# Reading the interface of a Transgelin-3 minibinder

The starting design is a 72-residue minibinder that lays two helices against bovine Transgelin-3. Every structure and outcome here is a computed prediction, and none has been tested at the bench.

Target sequence: MANRGPSYGLSREVQEKIEQKYDADLENKLVDWIILQCAEDIEHPPPGRAHFQKWLMDGTVLCKLINSLYPPGQEPIPKISESKMAFKQMEQISQFLKAAEIYGVRTTDIFQTVDLWEGKDMAAVQRTLMALGSVAVTKDDGCYRGEPSWFHRKAQQNRRGFSEEQLRQGQNVIGLQMGSNKGASQAGMTGYGMPRQIM

Starting binder: NEEARRALRRLQEDLAQTQARRQATIEAMARAQGAPGEIREELAIRLFKHDQRIAFLQRQIAMTQEYIRANQ

Predicted structure:
């Protein structure tokens, strides 16, 4: 007991702050919209964060959602599989996230796969879905289903965020773009190696 | 299995990318010492989330390597 230092307490505090951002009312509205938007016979999940996570975690609902925002024959994800293998499900989530970015969701609004797969930040998942709907209503291309004003109202409620540049710079200074994939070219650096799992 | 080998390469690329983003976050935190507390708190949350993702990717890499080894 005495060996649980401040780092344990700090990590739990940060995780609790992340979890406090989850919005159960928004969950219901997002579920209703996703089912309506997909126009498929998708079963409604029971309410609750854990059920929402399980409903999304294999990536099939998410891929159907992003495909429904495109005209037939132009879908960004050509094959949606119902595999139970973890790496295939994570690949499918990653396909959704990449397609959402191409569709117009800002990288600051895109969740990480661990947020969904391990349920570490389901509020980030909600934020991505809100951003996706907001972009969809702005495109005015006939593919959006549902009441457009709902997403406009929610976007106004979230105006108090900091820009990615403010977070990068720590001040209101125009500067380099970071927090995107700009560091990704590091894949050619052999110095990283393959670290072993510590946990 | 060829699918598993492709997935492993993508996991390794994602790990390297996340490690680079983590380093960028550390550098931003160093510049933010005079910034508003809300900015410093958000950067700390980002660092924590990068560490969560790195640990997750390391676990998935190990599991995928074992799957490939078991199915050679």
């Amino acid at each position: 007991m005495a060996n649980r230092g401040p780092s344990y307490g700090l990590s739990r505090e940060v995780q609790e702050k992340i979890e406090q951002k989850y919005d159960a009312d928004l969950e219901n509205k997002l579920v209703d919209w996703i089912i309506l938007q997909c126009a498929e016979d998708i079963e409604h999940p029971p309410p609750g964060r854990a059920h929402f996570q399980k409903w999304l975690m294999d990536g099939t609902v998410l891929c159907k959602l992003i495909n429904s925002l495109y005209p037939p024959g132009q879908e960004p994800i050509p094959k949606i599989s119902e595999s139970k293998m973890a790496f295939k499900q994570m690949e499918q989530i990653s396909q959704f996230l990449k397609a959402a970015e191409i569709y117009g969701v800002r990288t600051t609004d895109i969740f990480q796969t661990v947020d969904l797969w391990e349920g570490k930040d389901m509020a980030a998942v909600q934020r991505t879905l809100m951003a996706l709907g907001s972009v969809a209503v702005t495109k005015d291309d006939g593919c959006y289903r549902g009441e457009p004003s709902w997403f406009h109202r929610k976007a106004q409620q979230n105006r108090r965020g900091f820009s990615e540049e403010q977070l990068r710079q720590g001040q209101n200074v125009i500067g380099l773009q970071m927090g995107s994939n700009k560091g990704a070219s590091q894949a050619g650096m052999t110095g990283y190696g393959m670290p072993r799992q510590i946990m | 299995n060829e699918e598993a080998r492709r997935a492993l390469r993508r996991l390794q690329e994602d790990l390297a990318q996340t490690q680079a983003r983590r380093q960028a976050t550390i550098e931003a935190m160093a510049r933010a010492q005079g910034a508003p507390g809300e900015i410093r708190e958000e950067l700390a949350i980002r660092l924590f989330k990068h560490d969560q993702r790195i640990a997750f990717l390391q676990r998935q890499i190990a599991m995928t390597q074992e799957y490939i080894r078991a199915n050679q």

On the binder's helix 1, Ala4 and Ala7 rest against target Phe87, while Glu3 and Arg10 form salt bridges with target Lys88 and Glu91. Helix 2 covers more ground. Its Ile39, Glu42 and Leu43 gather around target Leu167, its Ile45 and Phe48 meet target Val14 and Ile18, and its Phe56 settles among target Met90, Val114, Trp117 and Glu118.

Each round makes substitutions in the template, meaning the best binder so far, and is judged against it.

## Helix 2 and the early turns of helix 1

Round 1 changes Glu38 to Val, which in the model renders the binder about as sticky toward the target as before. At the start of helix 2, either side chain leans on target Phe162, suggesting that this contact does not need a charge. The starting design remains the template.

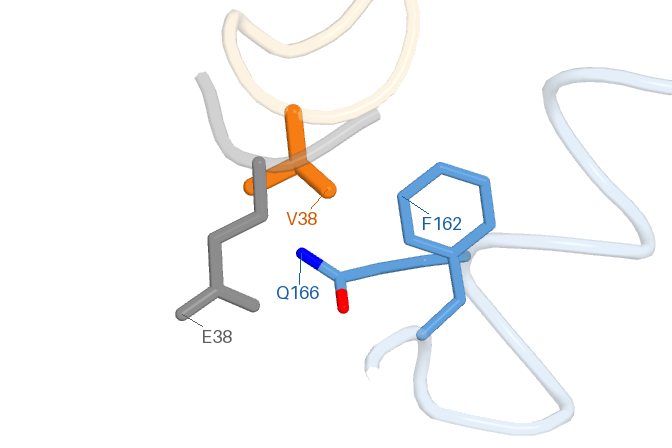
Glu38 to Val beside target Phe162 and Gln166, with the old side chain in gray, the new one in orange and target residues in blue. The close-ups each come from a single predicted structure, whose polar contacts are dashed; the text goes by what most predictions agree on, which may be fewer bonds.

With Leu11 to Met and Gln52 to Arg in place for round 2, the binder appears to match the template in predicted binding. On helix 1, Met11 reaches target Phe87 and Met90, where leucine has no consistent partner. On helix 2, Arg52 keeps glutamine's hydrogen bond to target Gln15 and its contact with Lys120, and adds a salt bridge to Asp115. Losses nearby, including binder Ile45 against target Ile18, may offset these gains. Neither substitution is kept.

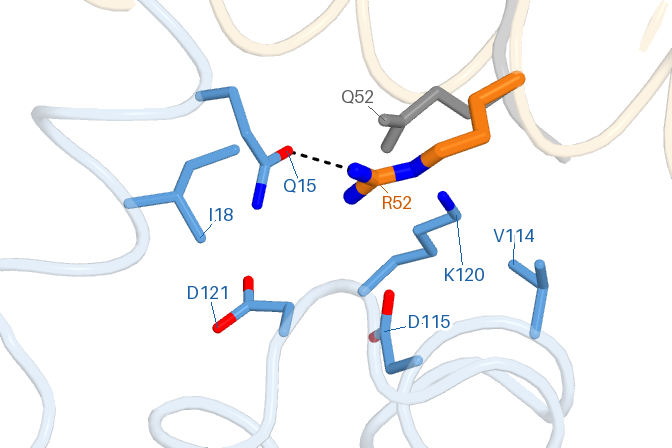
Gln52 to Arg, with target residues including Gln15, Asp115 and Lys120.

A quick pass on round 3, Arg6 to Thr with Arg53 to Asn: the pair seems to help predicted binding greatly. On helix 1, Arg6 has no steady contact, and Thr6 only grazes target Glu91. In the middle of helix 2, Arg53 lies against target Gln112, whereas Asn53 also touches Val114 and hydrogen bonds to its backbone. Binder His50 gains a hydrogen bond to target Gln112 as well.

A short amide plausibly fits this spot better than a long, charged arginine, though the effects of the two substitutions cannot be separated. Both enter the template.

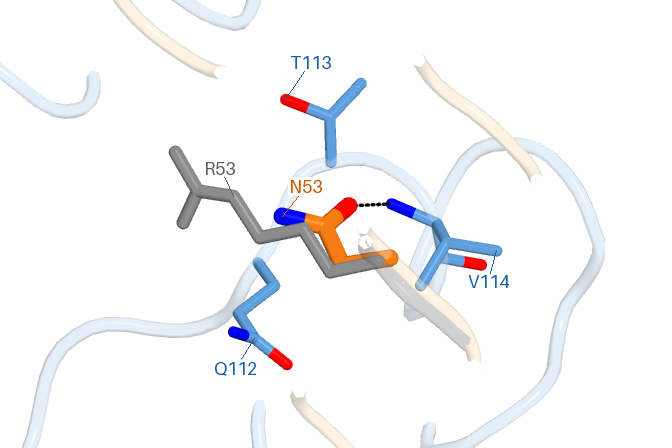
Arg53 to Asn beside target Gln112, Thr113 and Val114.

Round 4 tries Leu11 to Met alone, which probably makes no difference to predicted binding. The flexible methionine again reaches target Phe87 and Met90, but the pose shifts and binder Asn53 loses its backbone hydrogen bond. Extra hydrophobic contact need not bring a net gain, and Leu11 stays.

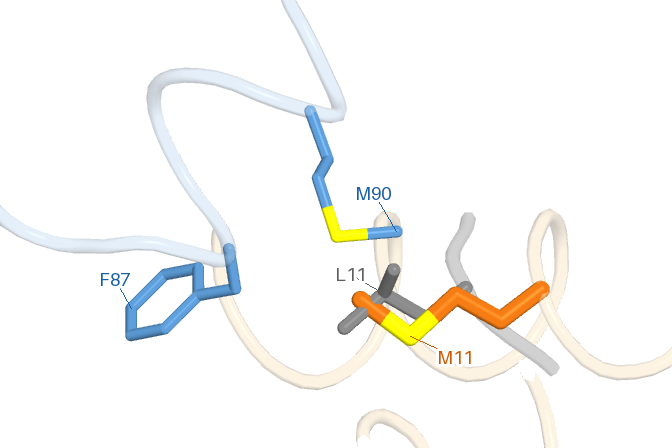
Leu11 to Met beside target Phe87 and Met90.

## Around target Phe87, Ile18 and Leu167

In round 5, Ala7 to Met and Ile45 to Glu render the modelled binder less sticky. Met7 touches target Phe87 just as alanine does, but binder Ala4 loses its hold on that ring. Glu45 keeps isoleucine's contact with target Ile18, reaches Val14 and forms a salt bridge with Lys21. The cost could come from crowding at Phe87 or from placing a charge against hydrophobic side chains. Both substitutions are dropped.

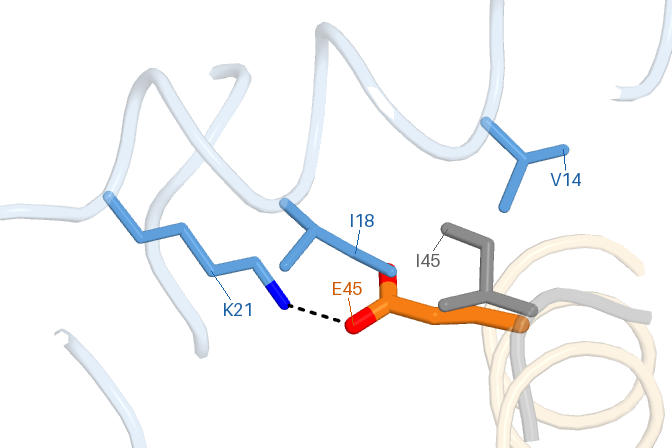
Ile45 to Glu among target Val14, Ile18 and Lys21.

With Ile39 to Gln and Asn53 to Trp in place for round 6, the binder is predicted to fall far below the template. Ile39 lies against target Gly170 and Gln171, while Gln39 instead hydrogen bonds to the backbone of target Asn172. Trp53 spreads across target Gln112, Thr113 and Val114 but lacks asparagine's backbone hydrogen bond. The binder adopts a different pose, perhaps because the bulky ring does not fit the old one, although either substitution could be responsible. Neither is kept.

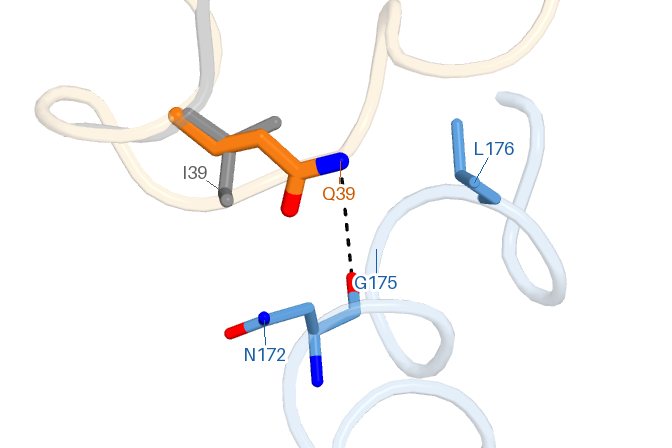
Ile39 to Gln near target Asn172, Gly175 and Leu176, with the old binder laid onto the new pose.

Round 7 brings Ala7 to Gly and Ala55 to Ser, which seem to hurt predicted binding. Position 55, on helix 2, makes no lasting contact with either side chain. Gly7 lacks the methyl group that meets target Phe87, and binder Ala4 slips off the ring too. Lost packing is a likely cause, and both new residues also favor helices less than alanine does. The template stands.

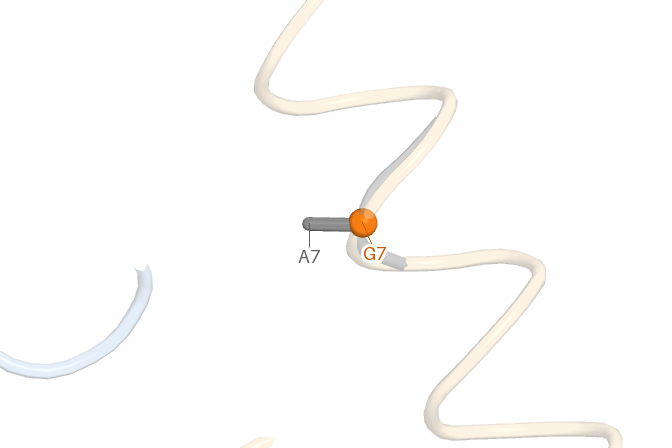
Ala7 to Gly, with the old binder laid onto the new pose and no target residue close enough to draw.

Round 8, Thr6 to Lys with Ala7 to Ile, probably impairs binding, according to the model. Lys6 gives up threonine's faint contact with target Glu91, while Ile7 touches both Phe87 and Glu91 on the target. Binder Ala4 again leaves Phe87, and binder His50 and Asn53 lose their hydrogen bonds. The pair is discarded. Alanine may be just the size that position 7 needs, though each replacement comes with a second substitution.

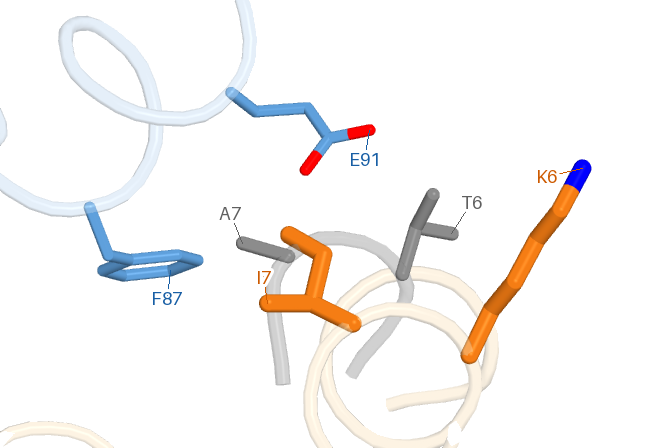
Ala7 to Ile and Thr6 to Lys near target Phe87 and Glu91.

In round 9, Glu3 to Arg and Arg31 to Leu render the binder far less sticky in the prediction. The template's Glu3 only brushes target Phe87 and Glu91. Arg3 pairs with Glu91 but also brings its positive charge close to target Lys88. At the other end of helix 1, Leu31 trades arginine's hydrogen bond to the backbone of target Arg168 for contact with target Leu176. Binder Ala4 and Ala7 both come off Phe87. Repulsion and the lost hydrogen bond may each help unseat the helix, and neither substitution goes forward.

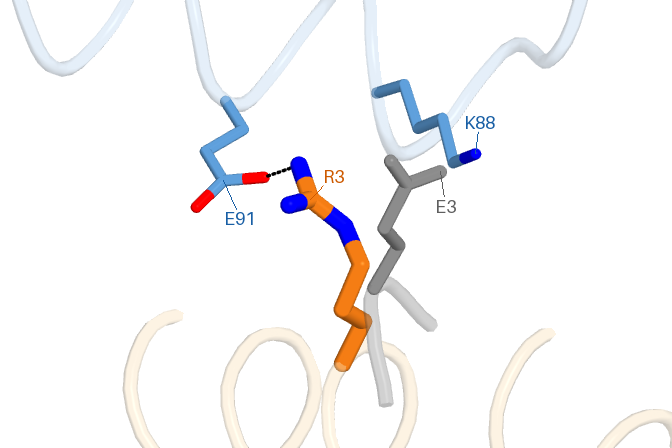
Glu3 to Arg beside target Lys88 and Glu91.

With Glu42 to Leu in place for round 10, the binder is expected to underperform the template. Early in helix 2, glutamate lies against target Leu167, which might look like a natural partner for leucine. Yet Leu42 ends up against target Gln171, and the salt bridge between binder Arg46 and target Glu164 breaks. Glutamate seems to help keep this stretch in register, and it stays.

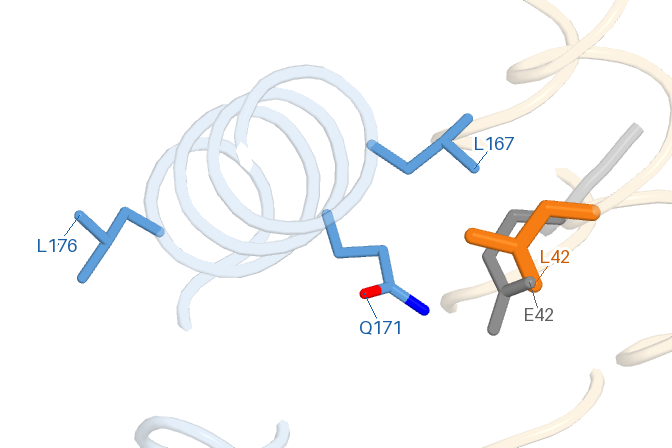
Glu42 to Leu among target Leu167, Gln171 and Leu176.

## The face of helix 1 and the later turns of helix 2

A quick look at round 11, Ala4 to Trp with Arg59 to His: the pair seems to help predicted binding slightly. Trp4 keeps alanine's contact with target Phe87 and extends to Met85. On helix 2, His59 gives up arginine's salt bridge to target Glu118 and finds no regular partner. As the pose shifts, binder Arg21 gains a salt bridge to target Glu101. The broader hydrophobic contact or the new seating could explain the small gain. Both substitutions join the template.

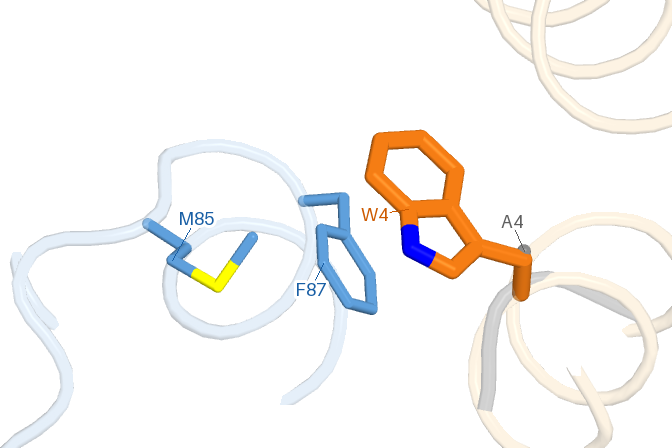
Ala4 to Trp beside target Met85 and Phe87, with the old binder laid onto the new pose.

Round 12, Arg10 to Tyr, probably improves predicted binding a little. Arginine engages only target Glu91, through packing and a salt bridge. Tyrosine lies along the target helix, touching Glu91, Ser94, Gln95 and Lys98. A flat ring can rest on the carbon portions of polar side chains, and here that wider footprint apparently outweighs the lost charge pair. Tyr10 is carried forward.

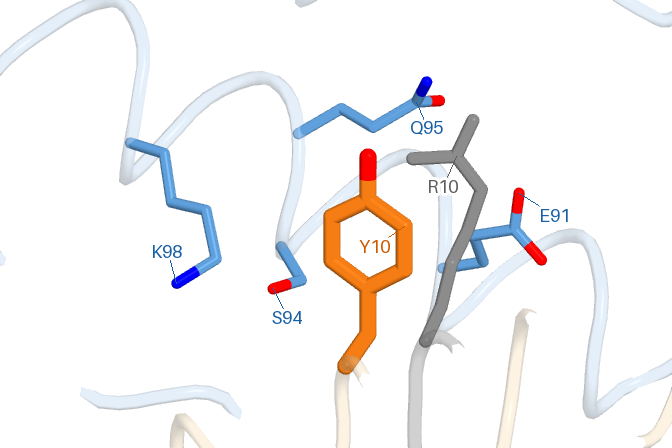
Arg10 to Tyr beside target Glu91, Ser94, Gln95 and Lys98.

In round 13, Gln60 to His leaves the modelled binder about as sticky as the template. Late in helix 2, both side chains rest on target Met90, so the ring appears to do much the same job as the amide. Gln60 stays.

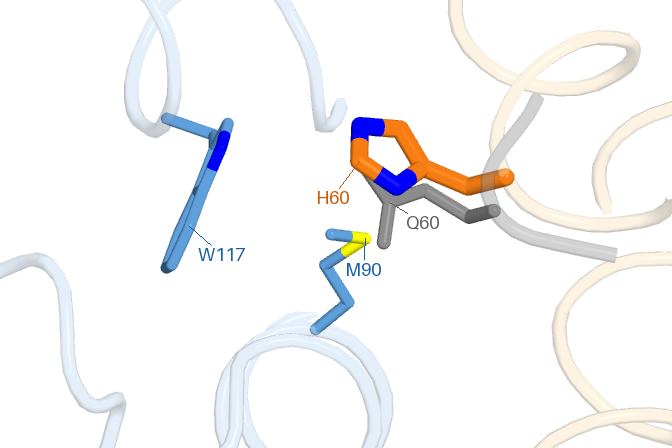
Gln60 to His near target Met90 and Trp117.

With Gln52 to Thr in place for round 14, the binder is predicted to roughly match the template. The shorter threonine gives up the hydrogen bond to target Gln15 and the contact with Lys120, and touches target Val114 instead. Together with the arginine of round 2, this suggests a tolerant position. The template keeps Gln52.

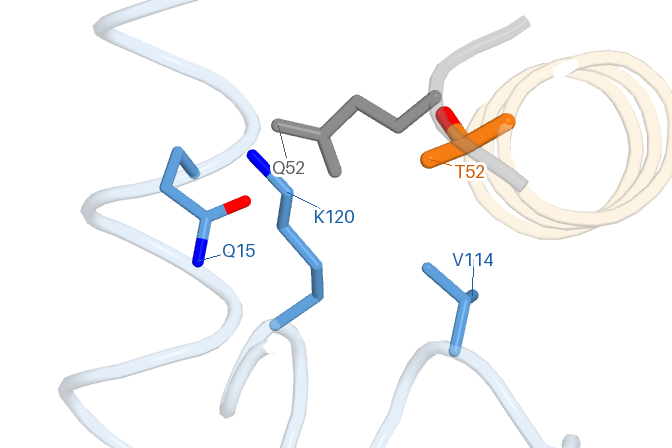
Gln52 to Thr among target Gln15, Val114 and Lys120.

Round 15 turns Trp4 back to Ala, which seems binding-neutral in the model. In this template tryptophan contacts only target Phe87, and alanine does the same. The large ring therefore looks dispensable, a reason not to credit it alone for round 11. With no gain from the reversal, Trp4 remains.

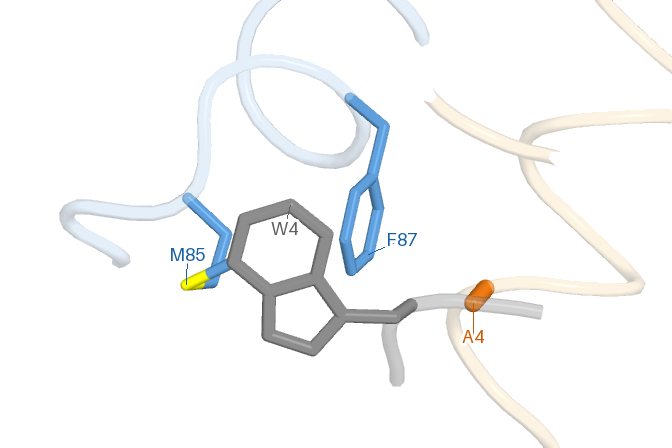
Trp4 to Ala beside target Met85 and Phe87.

Round 16, Gln17 to Lys, probably impairs predicted binding. Midway along helix 1, glutamine hydrogen bonds to target Glu101. Lysine could in principle form a salt bridge there, but it only skims target Lys98, Glu101 and Gln112, and binder Arg21 loses its own bridge to Glu101. Another positive charge may sit poorly so near target Lys98 and binder Arg21. Gln17 is retained.

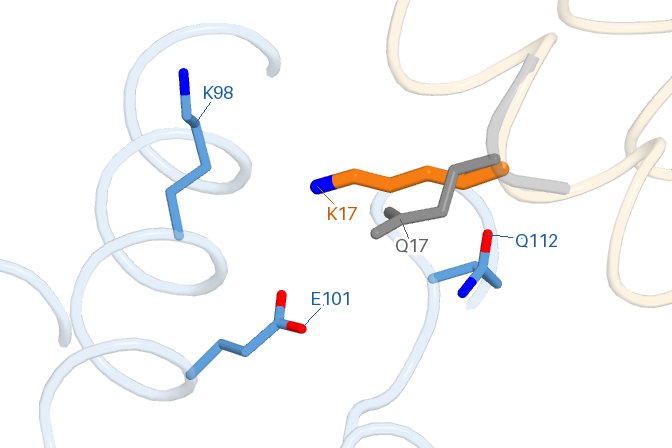
Gln17 to Lys near target Lys98, Glu101 and Gln112.

## The whole interface

The best design in the series is the template from round 12, which is predicted to bind far better than the start. It carries Arg6 to Thr and Arg53 to Asn from the one large step, plus Ala4 to Trp, Arg59 to His and Arg10 to Tyr from the slight ones.

Final binder: NEEWRTALRYLQEDLAQTQARRQATIEAMARAQGAPGEIREELAIRLFKHDQNIAFLQHQIAMTQEYIRANQ

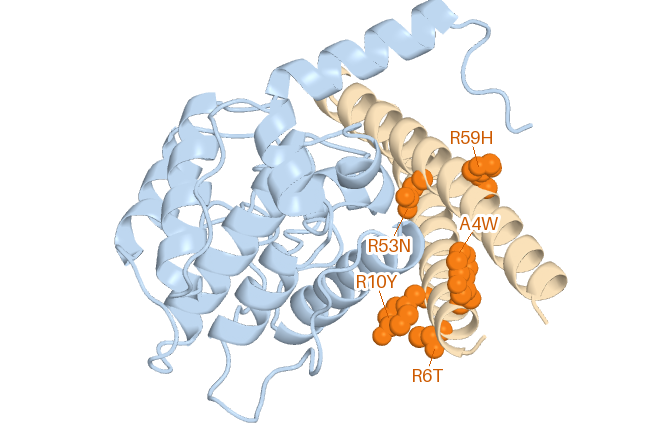
The final complex, with the target in pale blue, the binder in pale orange and the side chains that differ from the start as orange spheres.

## What Transgelin-3 wants from a binder

On helix 2, the predictions favor a compact polar residue between hydrophobic patches. Binder Asn53 hydrogen bonds to the backbone of target Val114, and designs with arginine or tryptophan there rank much lower, although other substitutions accompany both comparisons. To one side, binder Ile45 and Phe48 cover target Ile18, and binder Lys49 pairs with target Asp115 and Asp121. To the other, binder Phe56 sits against target Met90 and Trp117. Positions 48, 49 and 56 are never varied, so their importance is inferred from contacts alone.

On helix 1, the predictions favor alanine at position 7 against target Phe87, tyrosine at 10 along the target helix, and a neutral glutamine at 17 that shares target Glu101 with binder Arg21. The best design also keeps Arg31 hydrogen bonded to the target backbone. Binder positions 4, 11, 38, 52 and 60 tolerate the alternatives tried.

The predictions disfavor leucine at binder position 42 and lysine at 17. Paired substitutions also caution, less directly, against resizing Ala7, placing positive charge at 3 or 6, removing Arg31, or making Ile39 or Ile45 polar. Across the series, a new contact is no guarantee of better predicted binding, because the pose can shift and give up contacts elsewhere.